# A minibinder for a TACK-group peptidase A2 domain protein

The target is a peptidase A2 domain-containing protein from the TACK group of archaea, possibly represented here by a single domain. Its binding site centers on an internal strand and a strand near the C-terminus, with neighboring loops and helices.

Target sequence: MGVFRVRATIWNVQEPSKRTDVDLLVDTGSTYTVIPQSVLEKLGVVSIRTVRLRLADNRVIERPLGEVGIEIEGFRATATPAVFGEDDVYLLGSVTMEQLGLAPDPVEKRLKPVEALLMNSSSNLQRHRNMNGSYTSAKVST

The 82-residue binder pairs its strand 1 with the internal strand and its strand 2 with the C-terminal one, while helices 1 and 3 add side-chain contacts.

Starting binder: DRDLRRFLRRLFDAADEIARALRRGDPREADRVIARFARNVENPRRRRLAIRFFRLVKELERRGLRVLGYQYFGGDLWIRAR

All structures and binding outcomes here are computed, not measured in the laboratory. Each candidate is compared with its parent sequence, the best design so far. Residues belong to the binder unless marked as the target's.

## Helix 3 and strand 2

The first candidate has methionine in place of Leu49, a helix 3 residue resting against target Thr142. The change is predicted to be harmless but brings no gain, so leucine stays. Methionine touches the same threonine, suggesting that either nonpolar side chain serves.

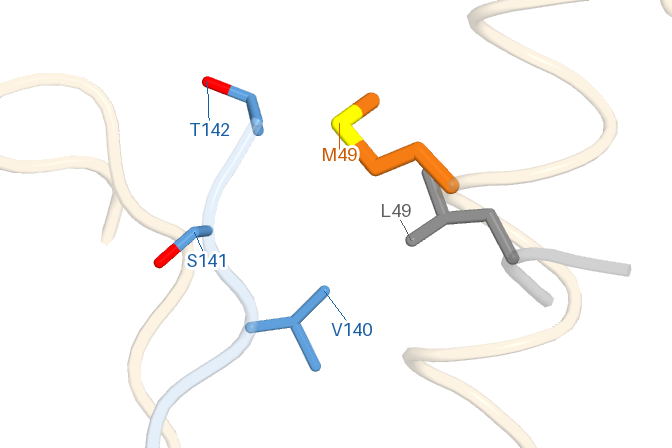
Methionine (orange) in place of Leu49 (gray), with target Val140, Ser141 and Thr142 (blue). Only one of the repeated predictions is pictured each time, with dashes for its possible hydrogen bonds; a bond that most other predictions lack is treated as absent in the text.

Next come valine in place of Ile79 and tyrosine in place of Ala81. The original strand 2 residues form backbone hydrogen bonds with target Ala138 and Thr136, respectively. Predicted affinity increases, and this candidate becomes the parent sequence. The backbone pairing persists, Tyr81 lies against target Thr136, and nearby Trp78 gains contacts. The ring may help by covering more surface, although the effects of the two changes are not separated.

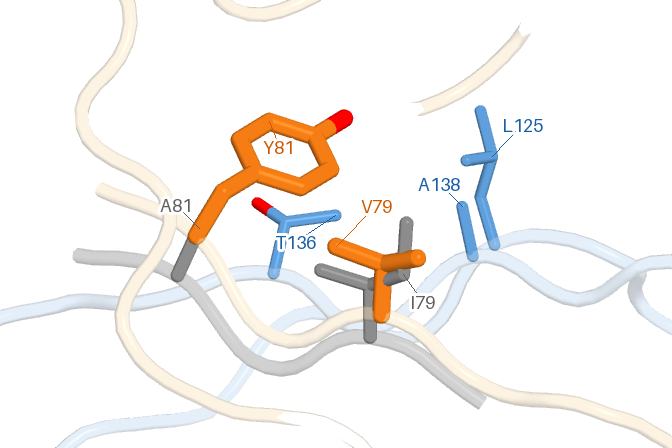
Valine in place of Ile79 and tyrosine in place of Ala81, with target Leu125, Thr136 and Ala138.

Alanine in place of Leu49 shortens the side chain that meets target Thr142. Predicted affinity is essentially unchanged, and the parent sequence is retained. Even alanine reaches the threonine, so bulk seems to matter little here.

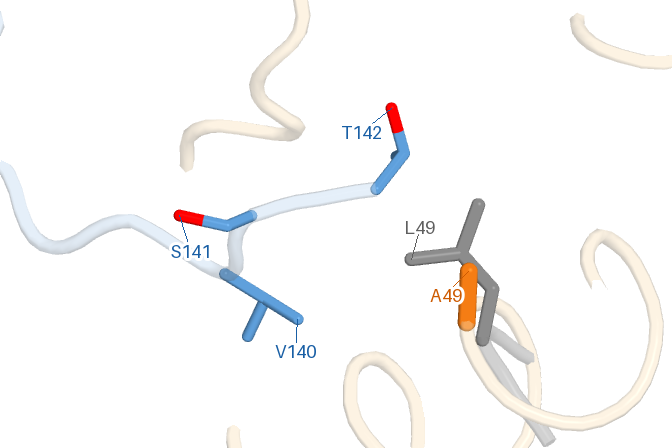
Alanine in place of Leu49, with target Val140, Ser141 and Thr142.

One helical turn along, methionine in place of Arg52 replaces a side chain that touches target Val140 and hydrogen-bonds to the backbone of target Ser141. This candidate is a poorer predicted binder and is set aside. It cannot be placed reliably on the target. Methionine keeps much of arginine's nonpolar length but cannot donate a side-chain hydrogen bond, which may explain the loss.

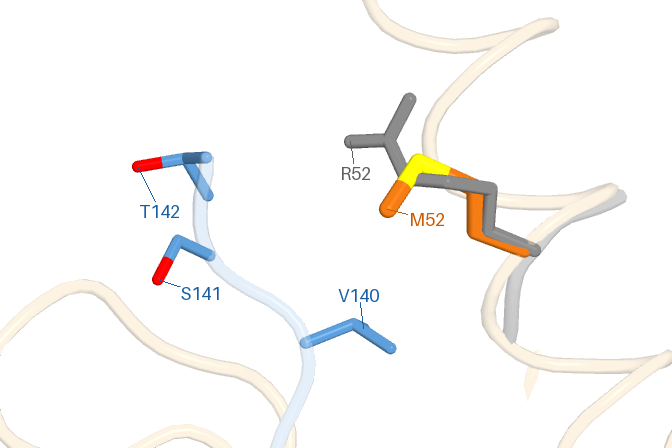
Methionine in place of Arg52, with target Val140, Ser141 and Thr142.

Threonine in place of Tyr81 removes the ring lying against target Thr136. Predicted affinity decreases, so tyrosine stays. Threonine keeps the strand pairing and adds a hydrogen bond to the backbone of target Thr136, but the packing is lost. Although threonine generally suits strands, a broad aromatic surface appears more valuable here.

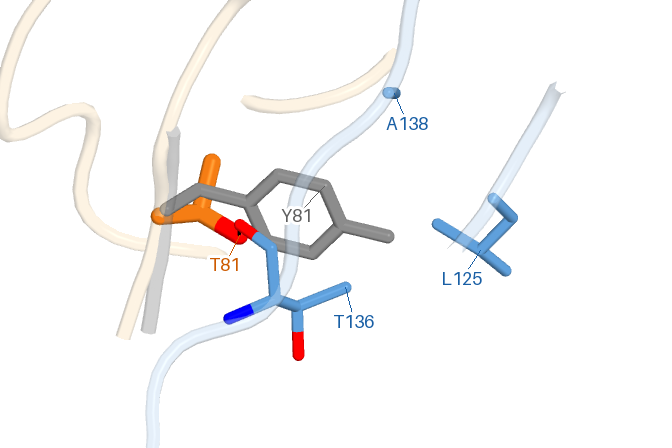
Threonine in place of Tyr81, with target Leu125, Thr136 and Ala138.

## Strand 1, helix 1 and the binder's C-terminus

Valine in place of Leu68 alters a strand 1 residue whose backbone hydrogen-bonds with target Thr78. The change is predicted to be helpful and enters the parent sequence. Valine preserves that bonding and also touches target Tyr135, while Tyr72 gains backbone pairing with target Gly74. Valine's beta-branched shape favors an extended backbone and may steady the strand along its partner.

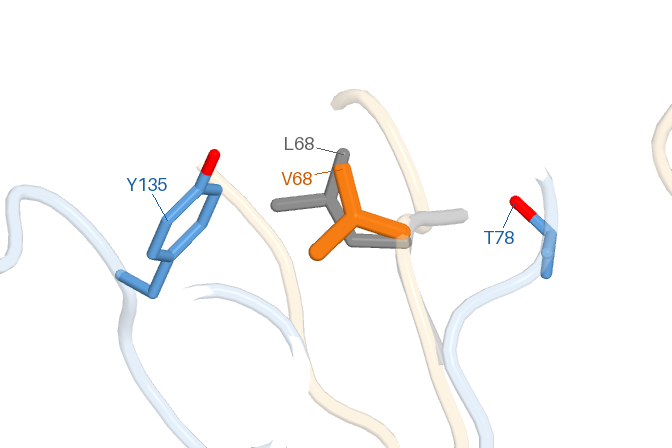
Valine in place of Leu68, with target Thr78 and Tyr135.

In helix 1, asparagine in place of Asp16 neutralizes a residue that forms a salt bridge with target Arg76 and contacts target Thr78. Predicted affinity decreases sharply, and aspartate is kept. No dependable bound arrangement emerges. Because the two side chains are nearly the same shape, the negative charge is probably what matters.

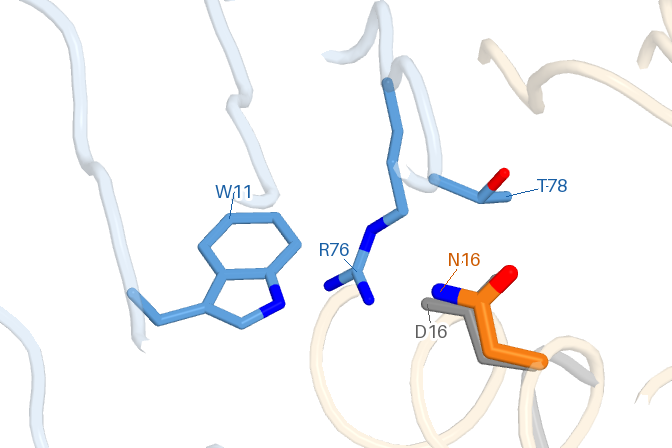
Asparagine in place of Asp16, overlaid on the parent's pose, with target Trp11, Arg76 and Thr78.

Histidine in place of Arg82 changes the binder's terminal residue, which both touches and hydrogen-bonds to target Tyr135. Predicted affinity stays about level, and the parent sequence stands. Histidine retains the contact without the hydrogen bond, suggesting that this bond contributes little.

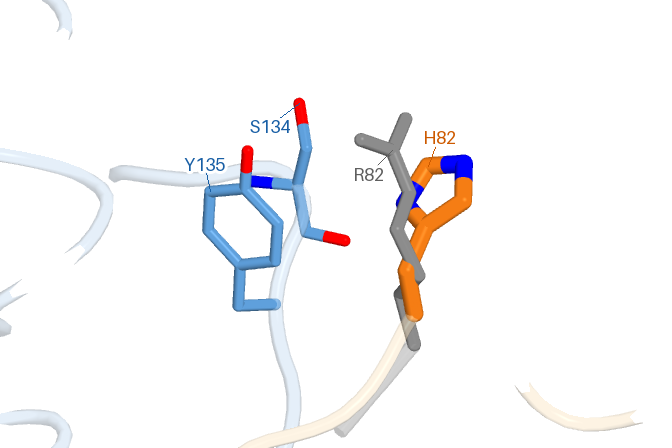
Histidine in place of Arg82, with target Ser134 and Tyr135.

Another candidate carries tryptophan in place of Asp13, the helix 1 residue that forms salt bridges with the target's Arg19 and Arg76. It is a far poorer predicted binder and is dropped. Its position on the target is uncertain. A neutral indole cannot balance the arginines' charge, and its bulk may also crowd them.

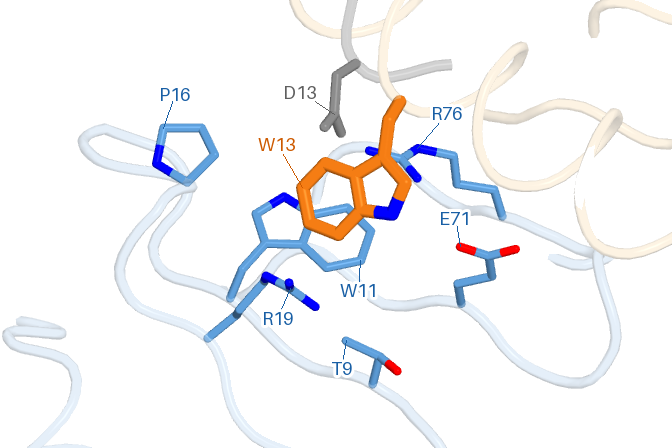
Tryptophan in place of Asp13, with target residues including Trp11, Arg19 and Arg76.

Lysine in place of Gly69 adds a long, charged side chain where strand 1 only grazes the target's Arg76, Ala77 and Thr78. The change is predicted to be very harmful, so glycine remains. The modelled complex is unreliable, but a plausible explanation is that close strand pairing leaves no room for lysine, whose charge may also be unwelcome near target Arg76.

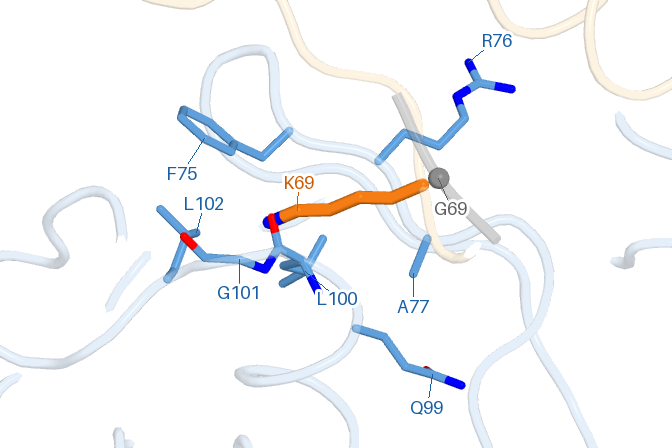
Lysine in place of Gly69, overlaid on the parent's pose, with target residues including Phe75, Arg76, Ala77 and Leu100.

## Nonpolar positions on the helices

Phenylalanine in place of Leu60 enlarges a helix 3 residue that has no consistent contact with the target. This candidate is a better predicted binder and becomes the parent sequence. The ring reaches target Ala138, and elsewhere Gln71 gains a hydrogen bond to target Ser137. Phenylalanine probably fills space beside the small alanine that leucine leaves open.

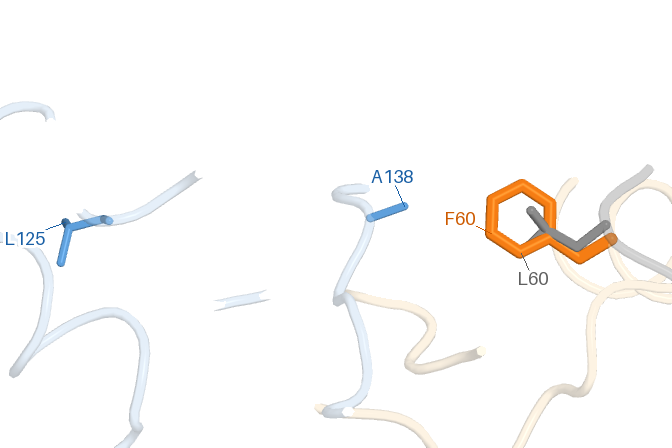
Phenylalanine in place of Leu60, with target Leu125 and Ala138.

Aspartate in place of Phe12 puts an acid where a helix 1 ring lies against the target's Gly74 and Arg76. Predicted affinity decreases greatly, and the change is discarded. No trustworthy complex is obtained. An acid near arginine might seem attractive, but this position apparently needs the ring's broad packing surface.

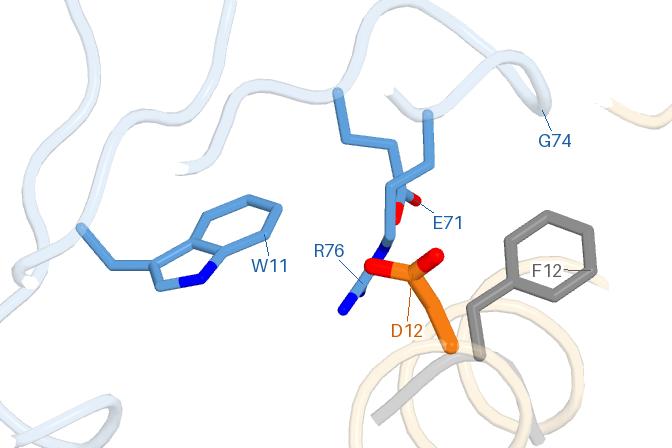
Aspartate in place of Phe12, overlaid on the parent's pose, with target Trp11, Glu71, Gly74 and Arg76.

## Side chains of the paired strands

Leucine in place of Arg80 alters a well-connected strand 2 residue. The arginine hydrogen-bonds to the target's Ser137 and the backbone of its Glu98 and Gln99, forms a salt bridge with its Glu115, and touches its Gly101 and Tyr135. The change is predicted to be very harmful and is not kept. Leucine merely rests against the target's Tyr135 and Ser137, so the missing polar network is the likely cause.

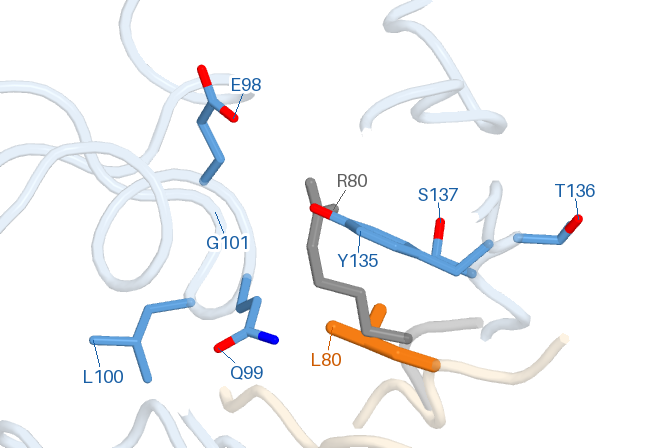
Leucine in place of Arg80, with target residues including Glu98, Gln99, Tyr135 and Ser137.

The next candidate combines leucine in place of Arg80 with alanine in place of Tyr81, changing both the center of that network and the ring on target Thr136. It is a much poorer predicted binder than the parent sequence, which stands. Its contacts cannot be assigned with confidence. Losing arginine could suffice to explain the result, leaving alanine's share unknown.

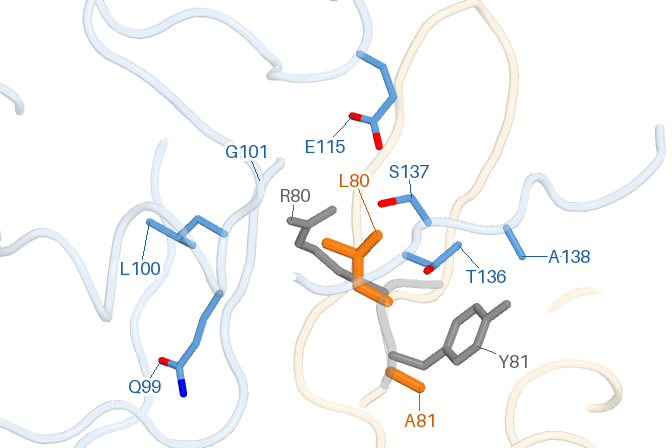
Leucine in place of Arg80 and alanine in place of Tyr81, overlaid on the parent's pose, with target residues including Gln99, Glu115 and Thr136.

Isoleucine in place of Gln71 comes together with threonine in place of Tyr81. The glutamine touches target Phe75 and hydrogen-bonds to target Ser137 and the backbone of target Leu100, while the tyrosine covers target Thr136. Predicted affinity decreases, and neither change is adopted. Isoleucine contacts the target's Phe75 and Leu117 without those hydrogen bonds, and threonine again trades packing for a bond to the target backbone. Threonine alone is predicted to be harmful in an earlier parent sequence, so isoleucine's effect remains unclear.

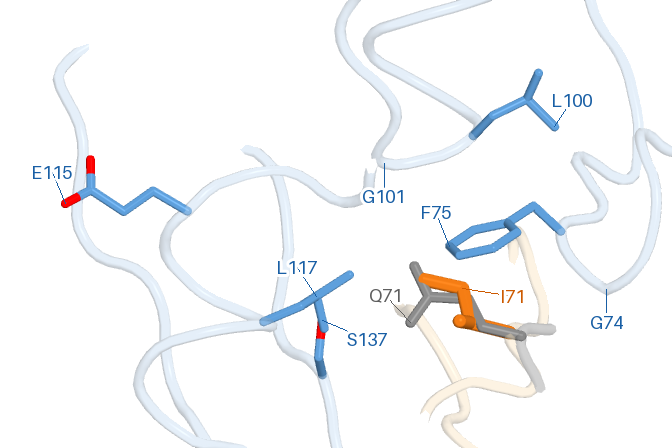
Isoleucine in place of Gln71, with target residues including Phe75, Leu100, Leu117 and Ser137.

## Around target Arg76

Tyrosine in place of Phe12 and glutamate in place of Asp16 extend, respectively, the ring against the target's Gly74 and Arg76 and the acid paired with that arginine. The combination is predicted to be harmful and is not carried forward. Tyrosine still touches target Arg76 and hydrogen-bonds to the backbone of target Gly74. Glutamate keeps the salt bridge but loses contact with target Thr78. The longer side chains may shift the fit, though neither can be blamed individually.

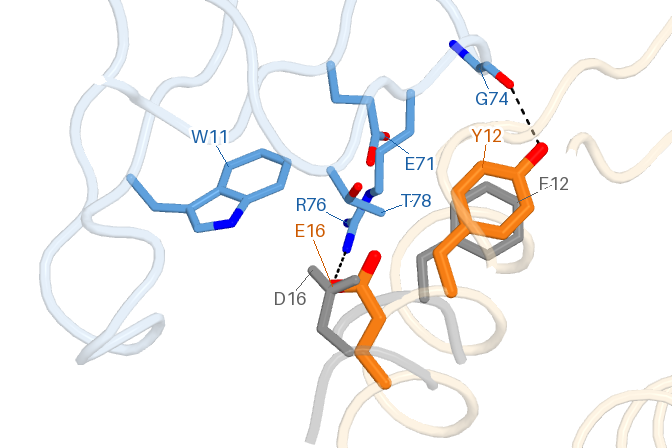
Tyrosine in place of Phe12 and glutamate in place of Asp16, with target residues including Gly74, Arg76 and Thr78.

Lysine in place of Tyr70 changes a strand 1 residue that pairs with the backbone of target Arg76 and lies against both that arginine and target Thr78. Predicted affinity decreases steeply, so tyrosine is retained. The candidate has no well-defined placement. Loss of the ring and repulsion between lysine and arginine are both plausible causes.

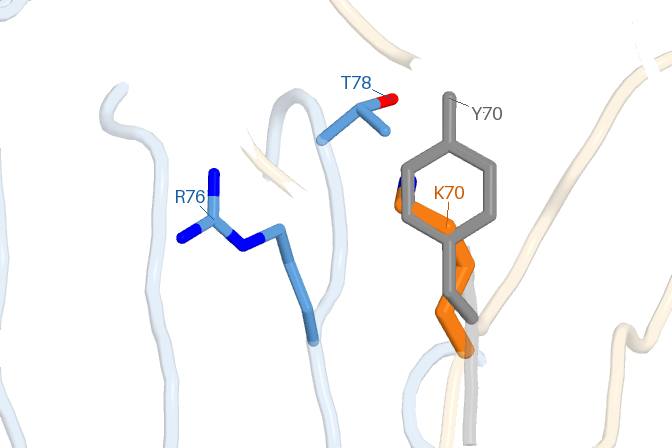
Lysine in place of Tyr70, overlaid on the parent's pose, with target Arg76 and Thr78.

## The interface as a whole

The best design carries Phe60, Val68, Val79 and Tyr81. It is a far better predicted binder than the starting design, and its interface is modelled with confidence.

Final binder: DRDLRRFLRRLFDAADEIARALRRGDPREADRVIARFARNVENPRRRRLAIRFFRLVKEFERRGLRVVGYQYFGGDLWVRYR

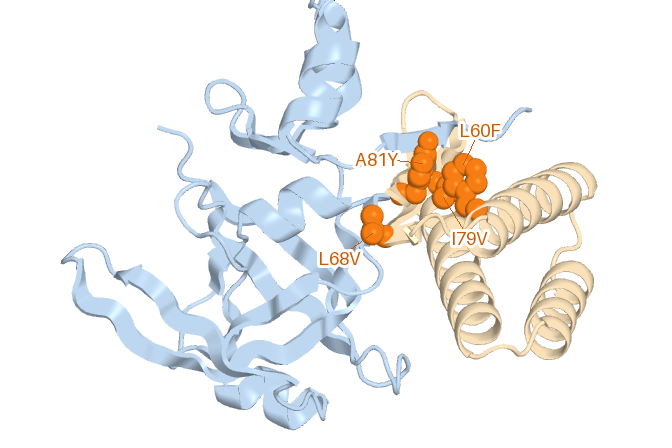
The final complex, with the target pale blue, the binder pale orange and side chains that differ from the start as orange spheres.

The predictions favor a binder that pairs its strands with the target's Gly74 to Thr78 and Thr136 to Val140. Around target Arg76, they favor aspartates at binder positions 13 and 16, flanked by the aromatic rings of Phe12 and Tyr70. Along the target's C-terminal segment, they favor Arg52 and Arg80 for far-reaching polar contacts, Phe60 and Tyr81 for aromatic packing, and compact Val68 beside target Tyr135. Positions 49 and 82 tolerate the alternatives tried.

The same predictions argue against neutralizing either aspartate, making Arg52 or Arg80 nonpolar, removing the rings at positions 12, 70 or 81, or putting a long, positive side chain where Gly69 passes close to the target.